# Mutating a nanobody against a bacterial thioesterase

The surface covered by this nanobody centred on a target helix bearing an aspartate, a glutamine and a patch of phenylalanines. Around it lay an acidic loop, neighbouring strands, the N-terminus and part of a helix near the C-terminus. The target was a thioesterase/thiol ester dehydrase-isomerase from Betaproteobacteria.

Target sequence: MKNGLQPGATCARTLTVDRQRTIDFLGESLRIYATPELVRDIEQTCLDFVQGFLDDGESSVGAEVSVQHTGATPLGGEVRIHAEITAVDGRSVTFSVTADDAVERVCSGTHRRFIVDVERLRARVQKKTASMPAVA

Starting nanobody: DVQLVESGGGLVQAGGSLGLSCAASGTIASKNAMGWYRQAPGKQREMVATSFSFSSGVYADSAKGRFTISRDNAKNTVYLQMNSLKPEDTAVYYCNYSSWESGRPTKRYWGQGTQVTVSS

Computed backbone of the complex, before any changes:
Amino acid sequence: MKNGLQPGATCARTLTVDRQRTIDFLGESLRIYATPELVRDIEQTCLDFVQGFLDDGESSVGAEVSVQHTGATPLGGEVRIHAEITAVDGRSVTFSVTADDAVERVCSGTHRRFIVDVERLRARVQKKTASMPAVA
Amino acid sequence: DVQLVESGGGLVQAGGSLGLSCAASGTIASKNAMGWYRQAPGKQREMVATSFSFSSGVYADSAKGRFTISRDNAKNTVYLQMNSLKPEDTAVYYCNYSSWESGRPTKRYWGQGTQVTVSS
């Protein structure tokens, strides 16, 4: 783990709410940014941010997401996600996150990721898979 | 594979300025980070500044306000402008390139290093 992962470091990303990012159950005129997609975008932003400071063979996995999605952004709207590292404790990295569209703040929340060695994680998952009941 | 060509470095008096550059060639990923780390004798290698292909740069506390990282994405080149240099900035400066694909681990490459010496 590199010393660039410190509280106060920030990263931002702008995206456009495309059709795949919208809810569809309220009809075409109410296609707005779906909360699960906002969560995915937050995770991707934090993943990419952390990854620039990791050693060879490392990545990170999500451990916790807490968001308040407080504004609707329509299809085609731009959203800016801002992430700040607020704590680093061993291999655990905690973020404060916000998101804004052109009109207002639409999200505030937190996210936590664990830094992992991918080969060690693969071995752990393979051991668990070998212990799982066979699928008929 | 990625190759890094560093330039800059040298001897400068305290209070002076120096610019470093690093050009990356080879297979360049769209998601990458480029920047500088430094290692003084008897000390661990430490991050100085990092520039992301998709976001603004991150600086070590010792570099904030004195150093500026910038990048030219068309040339895959990053620059470190170092101002108000102090004898404590004396170190070998290493260019670093790291990249990843979604869901895959980081790949990281290092330059051979360039000496920066700040005389009092």

All structures and binding outcomes here were predicted by computation, and none came from an assay. Residues are numbered sequentially along each chain, not by an antibody scheme. A script chose the mutations, always in the binder, and applied each trial's set to the running best.

## Trial 1: P105R

P105, in the binder's CDR3 loop, rested against target G57 and V118. Once P105R was introduced, the nanobody became a far weaker binder in the prediction. No reliable bound pose emerged, suggesting that a long, charged side chain fitted this spot poorly. The starting design was kept.

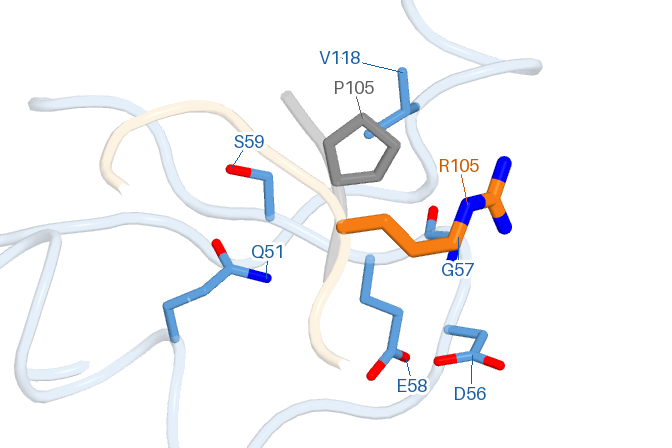
P105R is shown with the old side chain in gray, the new one in orange, and target residues including G57, E58 and V118 in blue. Throughout, dashed lines are the polar contacts of just the one model drawn; a bond that most other predictions lack is treated as absent in the text.

## Trial 2: R104H

R104 in CDR3 hydrogen-bonded through its backbone to target Q51. With R104H, the binder was predicted to outperform the running best, and the mutation was carried forward. Histidine kept the backbone bond, while binder P105 gained packing against target E58. The benefit may have come from how the loop settled, since the new side chain made no evident contact.

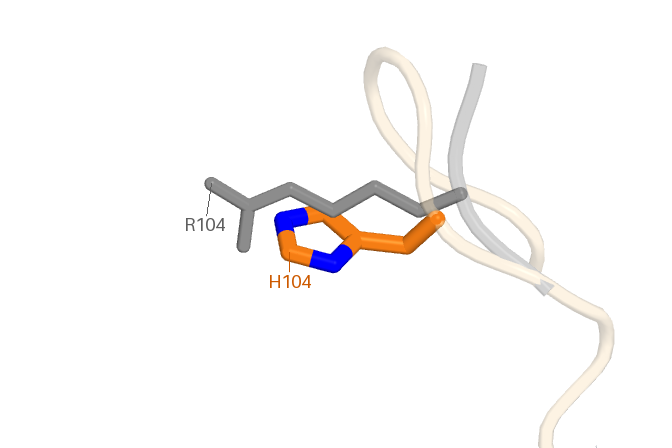
R104H is shown with no target residue near enough to be drawn.

## Trial 3: P105R

P105R was tried again, now beside H104, with the proline touching target G57, E58 and V118. It left the nanobody binding far less tightly in the model and was discarded. The complex was again uncertain, so removing the neighbouring arginine apparently did not make this site more welcoming.

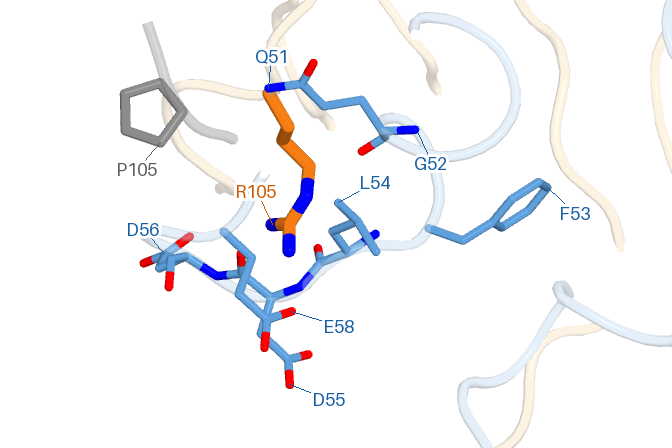
The P105R variant is laid onto the earlier pose, near target Q51, D56 and E58.

## Trial 4: F54L, S55T and T106S

In CDR2, F54 lay against target C11, R13 and D48, and S55 hydrogen-bonded to the backbone of target A12. In CDR3, T106 touched target L54 and D55 and bonded to the target backbone at Q51, G57 and E58. The binder with F54L, S55T and T106S was expected to bind far less avidly than the running best, and was dropped. It had no dependable pose, and no single mutation could be blamed. Even conservative substitutions can be costly together.

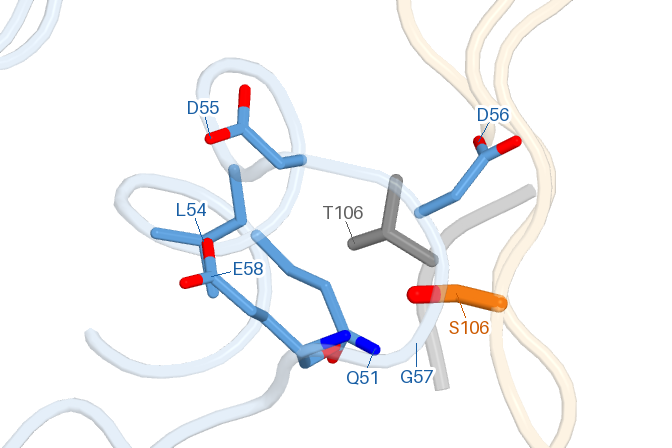
T106S is shown with the variant overlaid on the earlier pose, beside target Q51 and L54 through E58.

## Trial 5: K31I

K31 in CDR1 lay against target D48 and formed a salt bridge with it. Once K31I was introduced, predicted binding became far weaker, so lysine stayed. Isoleucine still touched D48 but could not pair with its charge. In this background, losing the bridge and some contacts elsewhere probably outweighed the gains, which included a salt bridge from binder R108 to target D56.

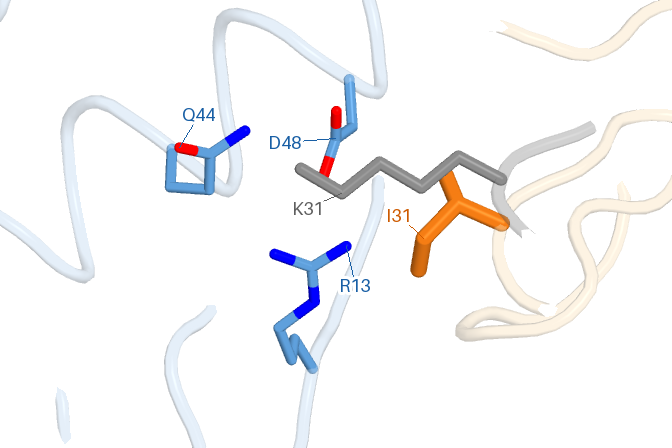
K31I is shown with target R13, Q44 and D48.

## Trial 6: K31R, S55T and V58I

Binder K31 paired with target D48, S55 bonded to the backbone of target A12, and V58 in CDR2 leaned on target F53. Assessed with K31R, S55T and V58I, the binder fell far below the running best in predicted binding and was set aside. It could not be placed with confidence, leaving the cause unresolved, although each mutation preserved its residue's general chemistry.

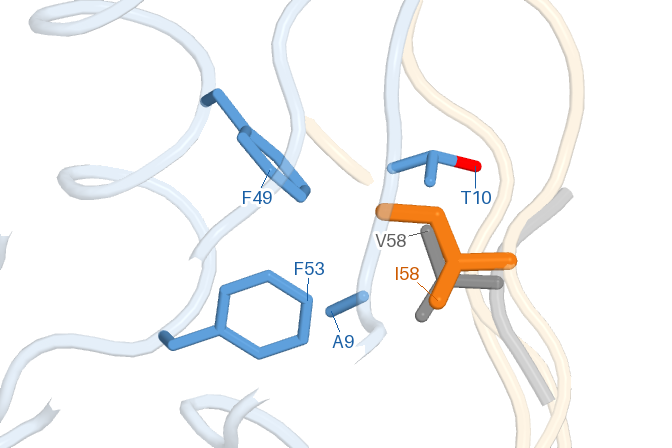
V58I is shown with target A9, T10, F49 and F53.

## Trial 7: P105G

P105 still sat against target G57, E58 and V118. P105G was predicted to leave the nanobody binding more tightly, and it joined the running best. Glycine only grazed those residues and target S59, but the backbone of binder G103 gained a hydrogen bond to target R122. Removing the proline ring may have let the loop settle more favorably, despite losses such as the bond from binder T106 to target Q51.

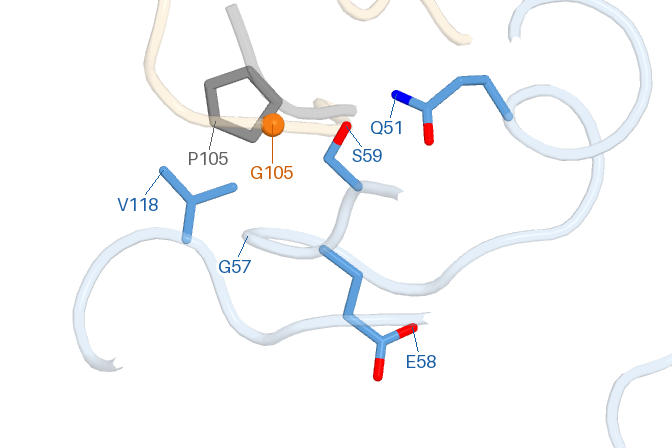
P105G is shown with target G57, E58, S59 and V118.

## Trial 8: S55V

S55 offered its hydroxyl to the backbone of target A12. The binder with S55V was expected to bind less avidly than the running best, and serine was retained. Valine packed against target C11, A12 and R13, while binder T50 lost contact with target F53. The added packing probably did not repay the lost hydrogen bond.

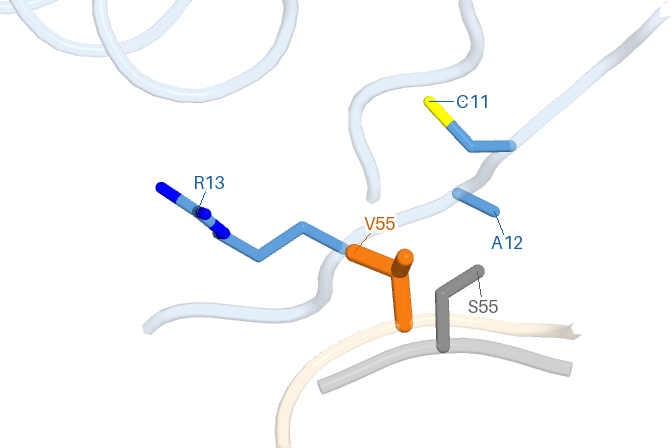
S55V is shown with target C11, A12 and R13.

## Trial 9: R108N

R108, late in CDR3, touched target F53, bonded to the backbone of target G52 and L54, and used its own backbone to bond to target D56. Once R108N was introduced, the nanobody became a tighter binder in the model and the new running best.

Asparagine kept the L54 and D56 bonds and added side-chain hydrogen bonds to target K2 and D56. Binder Y37 and W110 also packed against K2, and binder N96 hydrogen-bonded to it. Replacing a long, positive side chain with a short, neutral one plausibly let the target's lysine settle in.

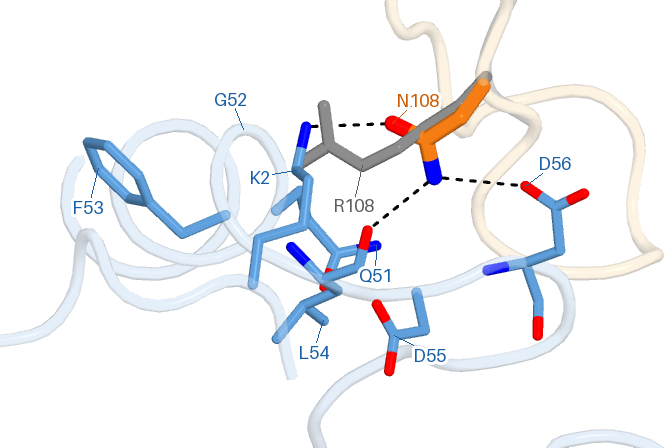
R108N is shown with target K2 and Q51 through D56.

## Trial 10: F52Y, F54S and G105V

F52 in CDR2 covered target F49, G52 and F53, while binder F54 met target R13 and D48. G105 lightly brushed target G57 through S59 and V118. With F52Y, F54S and G105V, the binder was computed to underperform the running best by a wide margin, and none was kept. No trustworthy pose was found. Disturbed aromatic packing and crowding at position 105 were both possible, but could not be separated.

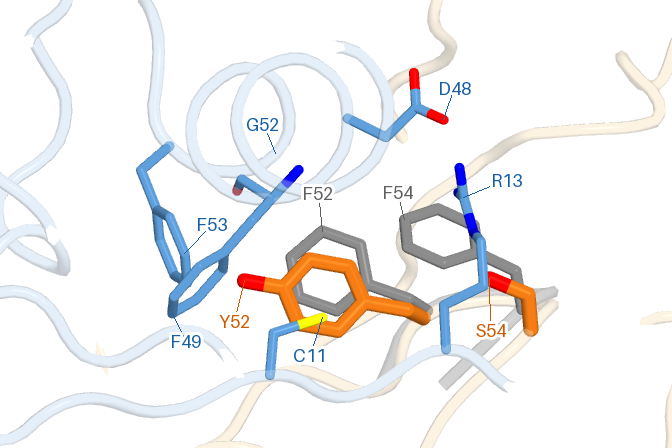
F52Y and F54S are overlaid on the earlier pose, with target R13, D48, F49 and F53.

## Trial 11: T106L

T106 nestled against target L54 and D55, paired backbone to backbone with target G57 and E58, and bonded through its hydroxyl to the E58 backbone. T106L left modelled binding far less tight and was rejected. The bound arrangement became uncertain. Leucine is larger and lacks a hydroxyl, so it probably suited neither the space nor the polar backbone lining it.

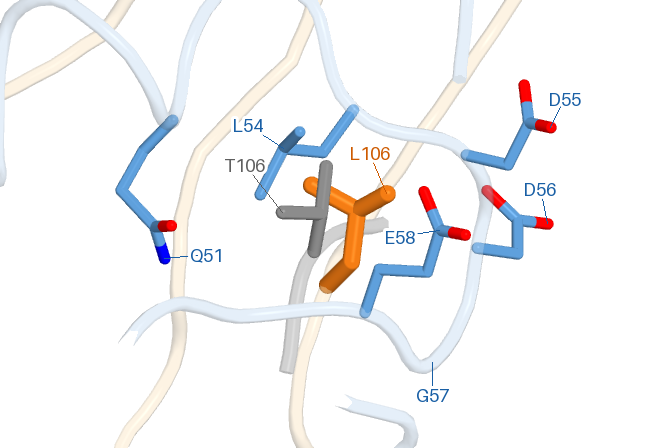
T106L is overlaid on the earlier pose, among target L54, D55, G57 and E58.

## Trial 12: G105Q

G105 made only glancing contact with target G57, E58, S59 and V118. The binder with G105Q was expected to bind less avidly than the running best, so glycine remained. Glutamine restored packing against G57 and V118, but the bond from binder G103 to target R122 disappeared. Loop shape seemed to matter more here than side-chain contact.

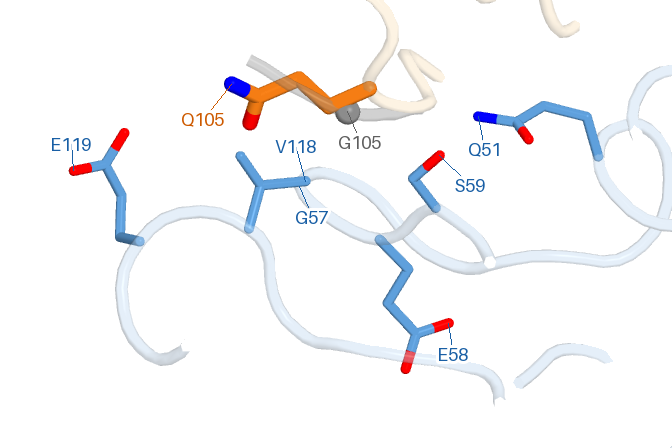
G105Q is shown with target G57, S59, V118 and E119.

## Trial 13: G103Q

G103 in CDR3 hydrogen-bonded through its backbone to target R122. Once G103Q was introduced, the design became a far weaker predicted binder and was discarded. There was no convincing pose to explain the loss. Glycine can adopt backbone angles that strain other residues, and the loop may have needed that freedom.

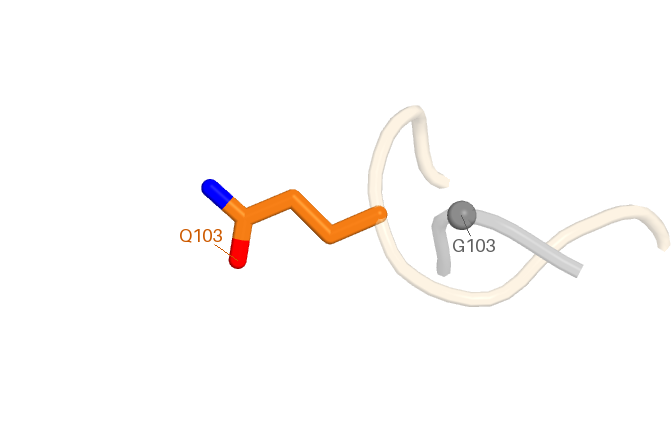
G103Q is overlaid on the earlier pose, with no target residue close enough to appear.

## Trial 14: A33G, S98Y and N108G

A33 in CDR1 skimmed target G52, and S98 in CDR3 skimmed target K2, Q51 and G52. N108 hydrogen-bonded to target K2, L54 and D56. Assessed together, A33G, S98Y and N108G put predicted binding far below the running best and were dropped. The binder's placement was unreliable. Losing the asparagine's bonds or forcing in a tyrosine might have been responsible, but no mutation was isolated.

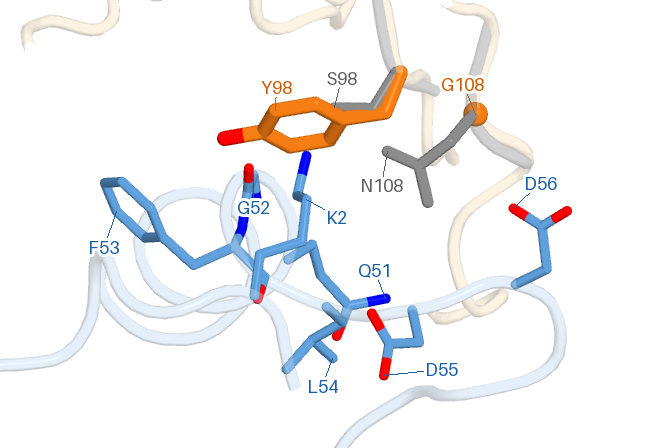
N108G and S98Y are overlaid on the earlier pose, near target K2, G52, L54 and D56.

## Trial 15: T50Q

T50 in CDR2 pressed against target F53. T50Q was predicted to leave the nanobody binding far less tightly, and threonine stayed. The model gave no dependable complex. A longer, more polar side chain may have fitted poorly against the aromatic ring.

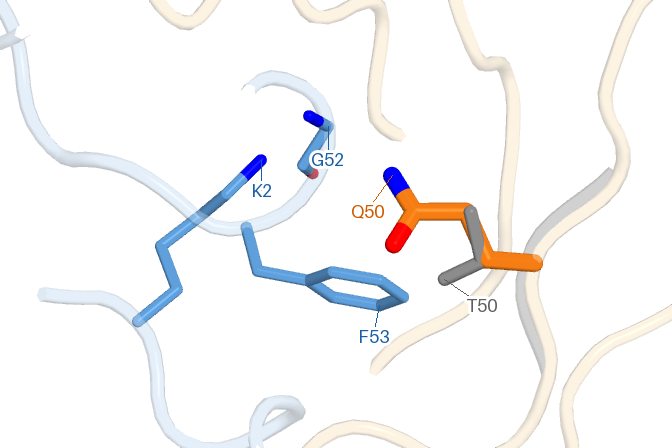
T50Q is overlaid on the earlier pose, with target K2, G52 and F53.

## Trial 16: S55K, V58N and G105E

Binder S55 bonded to target A12, V58 touched target F53, and G105 lay loosely by target G57 through S59 and V118. The binder with S55K, V58N and G105E was expected to bind far less avidly than the running best and was not kept. Its pose was unresolved. Any of the changes could have hurt, since they removed a hydroxyl, made a hydrophobic contact polar, and put an acid near target E58.

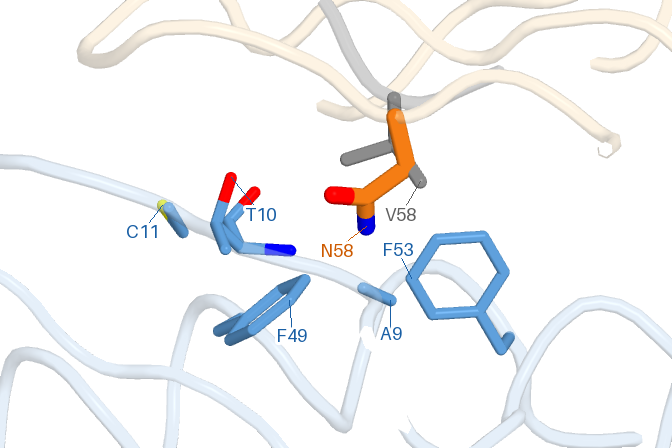
V58N is overlaid on the earlier pose, beside target T10, F49 and F53.

## Trial 17: K31I, G57T and S102T

K31 formed its salt bridge with target D48 but also lay near the positive target R13. Binder G57 in CDR2 and S102 in CDR3 had no consistent target contact. Once K31I, G57T and S102T were introduced, the nanobody became a tighter predicted binder, and all were carried forward.

I31 packed against target D48, T57 just reached target T10, and T102 still had no lasting contact. Binder S56 took over from S55 in bonding to the backbone of target A12 and also touched target C11, while binder F54 gained target F49. K31I alone had been very costly in an earlier background, so its effect apparently depended on context. The rearranged CDR2 contacts and relief of repulsion from R13 may have offset the lost salt bridge, but no one mutation could be credited.

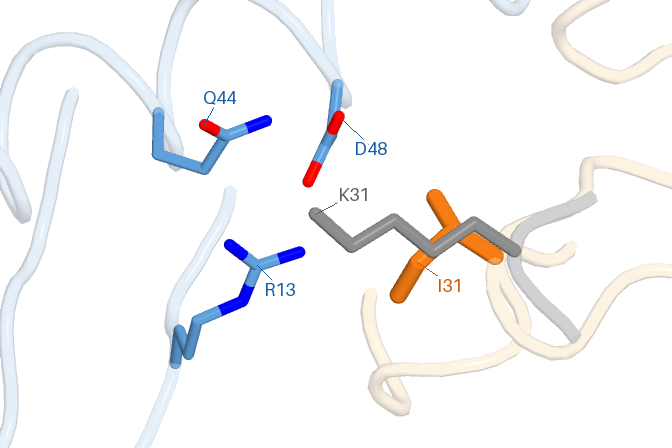
K31I is shown beside target R13, Q44 and D48.

## Trial 18: T106S

T106 fitted against target Q51, L54 and D55 and hydrogen-bonded to the backbone of target G57 and E58. With T106S, the binder was predicted to underperform the running best, so threonine was retained. Serine kept the backbone pairing and the L54 contact, but its hydroxyl bonded to Q51 instead of E58, and packing against Q51 and D55 was lost. Threonine's methyl group probably both filled space and oriented the hydroxyl.

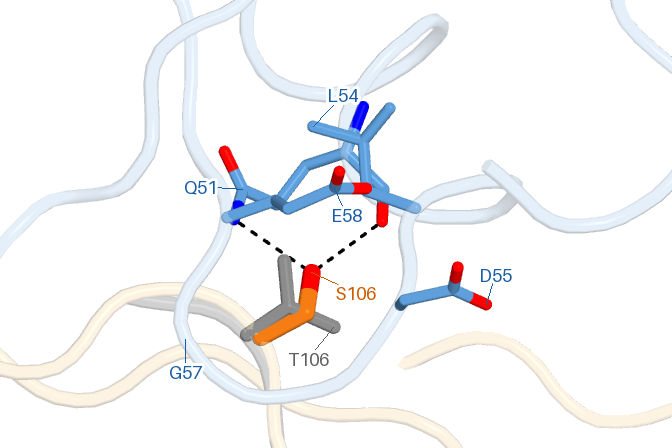
T106S is shown with target Q51, L54, D55, G57 and E58.

## The final design and what the target favored

The overall best came from trial 17. It carried K31I, G57T, S102T, R104H, P105G and N108 in place of R108, and was predicted to bind far better than the starting nanobody.

Final sequence: DVQLVESGGGLVQAGGSLGLSCAASGTIASINAMGWYRQAPGKQREMVATSFSFSSTVYADSAKGRFTISRDNAKNTVYLQMNSLKPEDTAVYYCNYSSWETGHGTKNYWGQGTQVTVSS

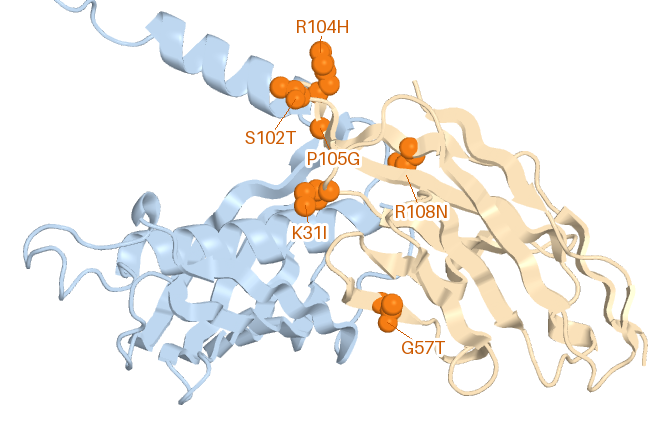
The final complex is shown with the target in pale blue, the binder in pale orange, and side chains that differ from the start as orange spheres.

The predictions favored a binder that covered target F49 and F53 with aromatic and compact side chains, supplied by F52, F54, T50 and V58. Of these, only T50 was mutated alone. Nearby, they favored a small hydroxyl side chain, at binder position 55 or 56, bonding to the backbone of target A12. Binder W100 lay against target L47, Q51 and S59, but was never varied.

In CDR3, the predictions favored glycine at 103 and 105, histidine over arginine at 104, and threonine at 106 against the target's backbone. At 108 they favored a short, neutral asparagine that could bond to both target K2 and D56.

They disfavored long side chains at 50, 103 and 105, valine at 55, and either enlarging or trimming T106. Giving up the salt bridge from binder position 31 to target D48 was tolerated only in the company of other changes.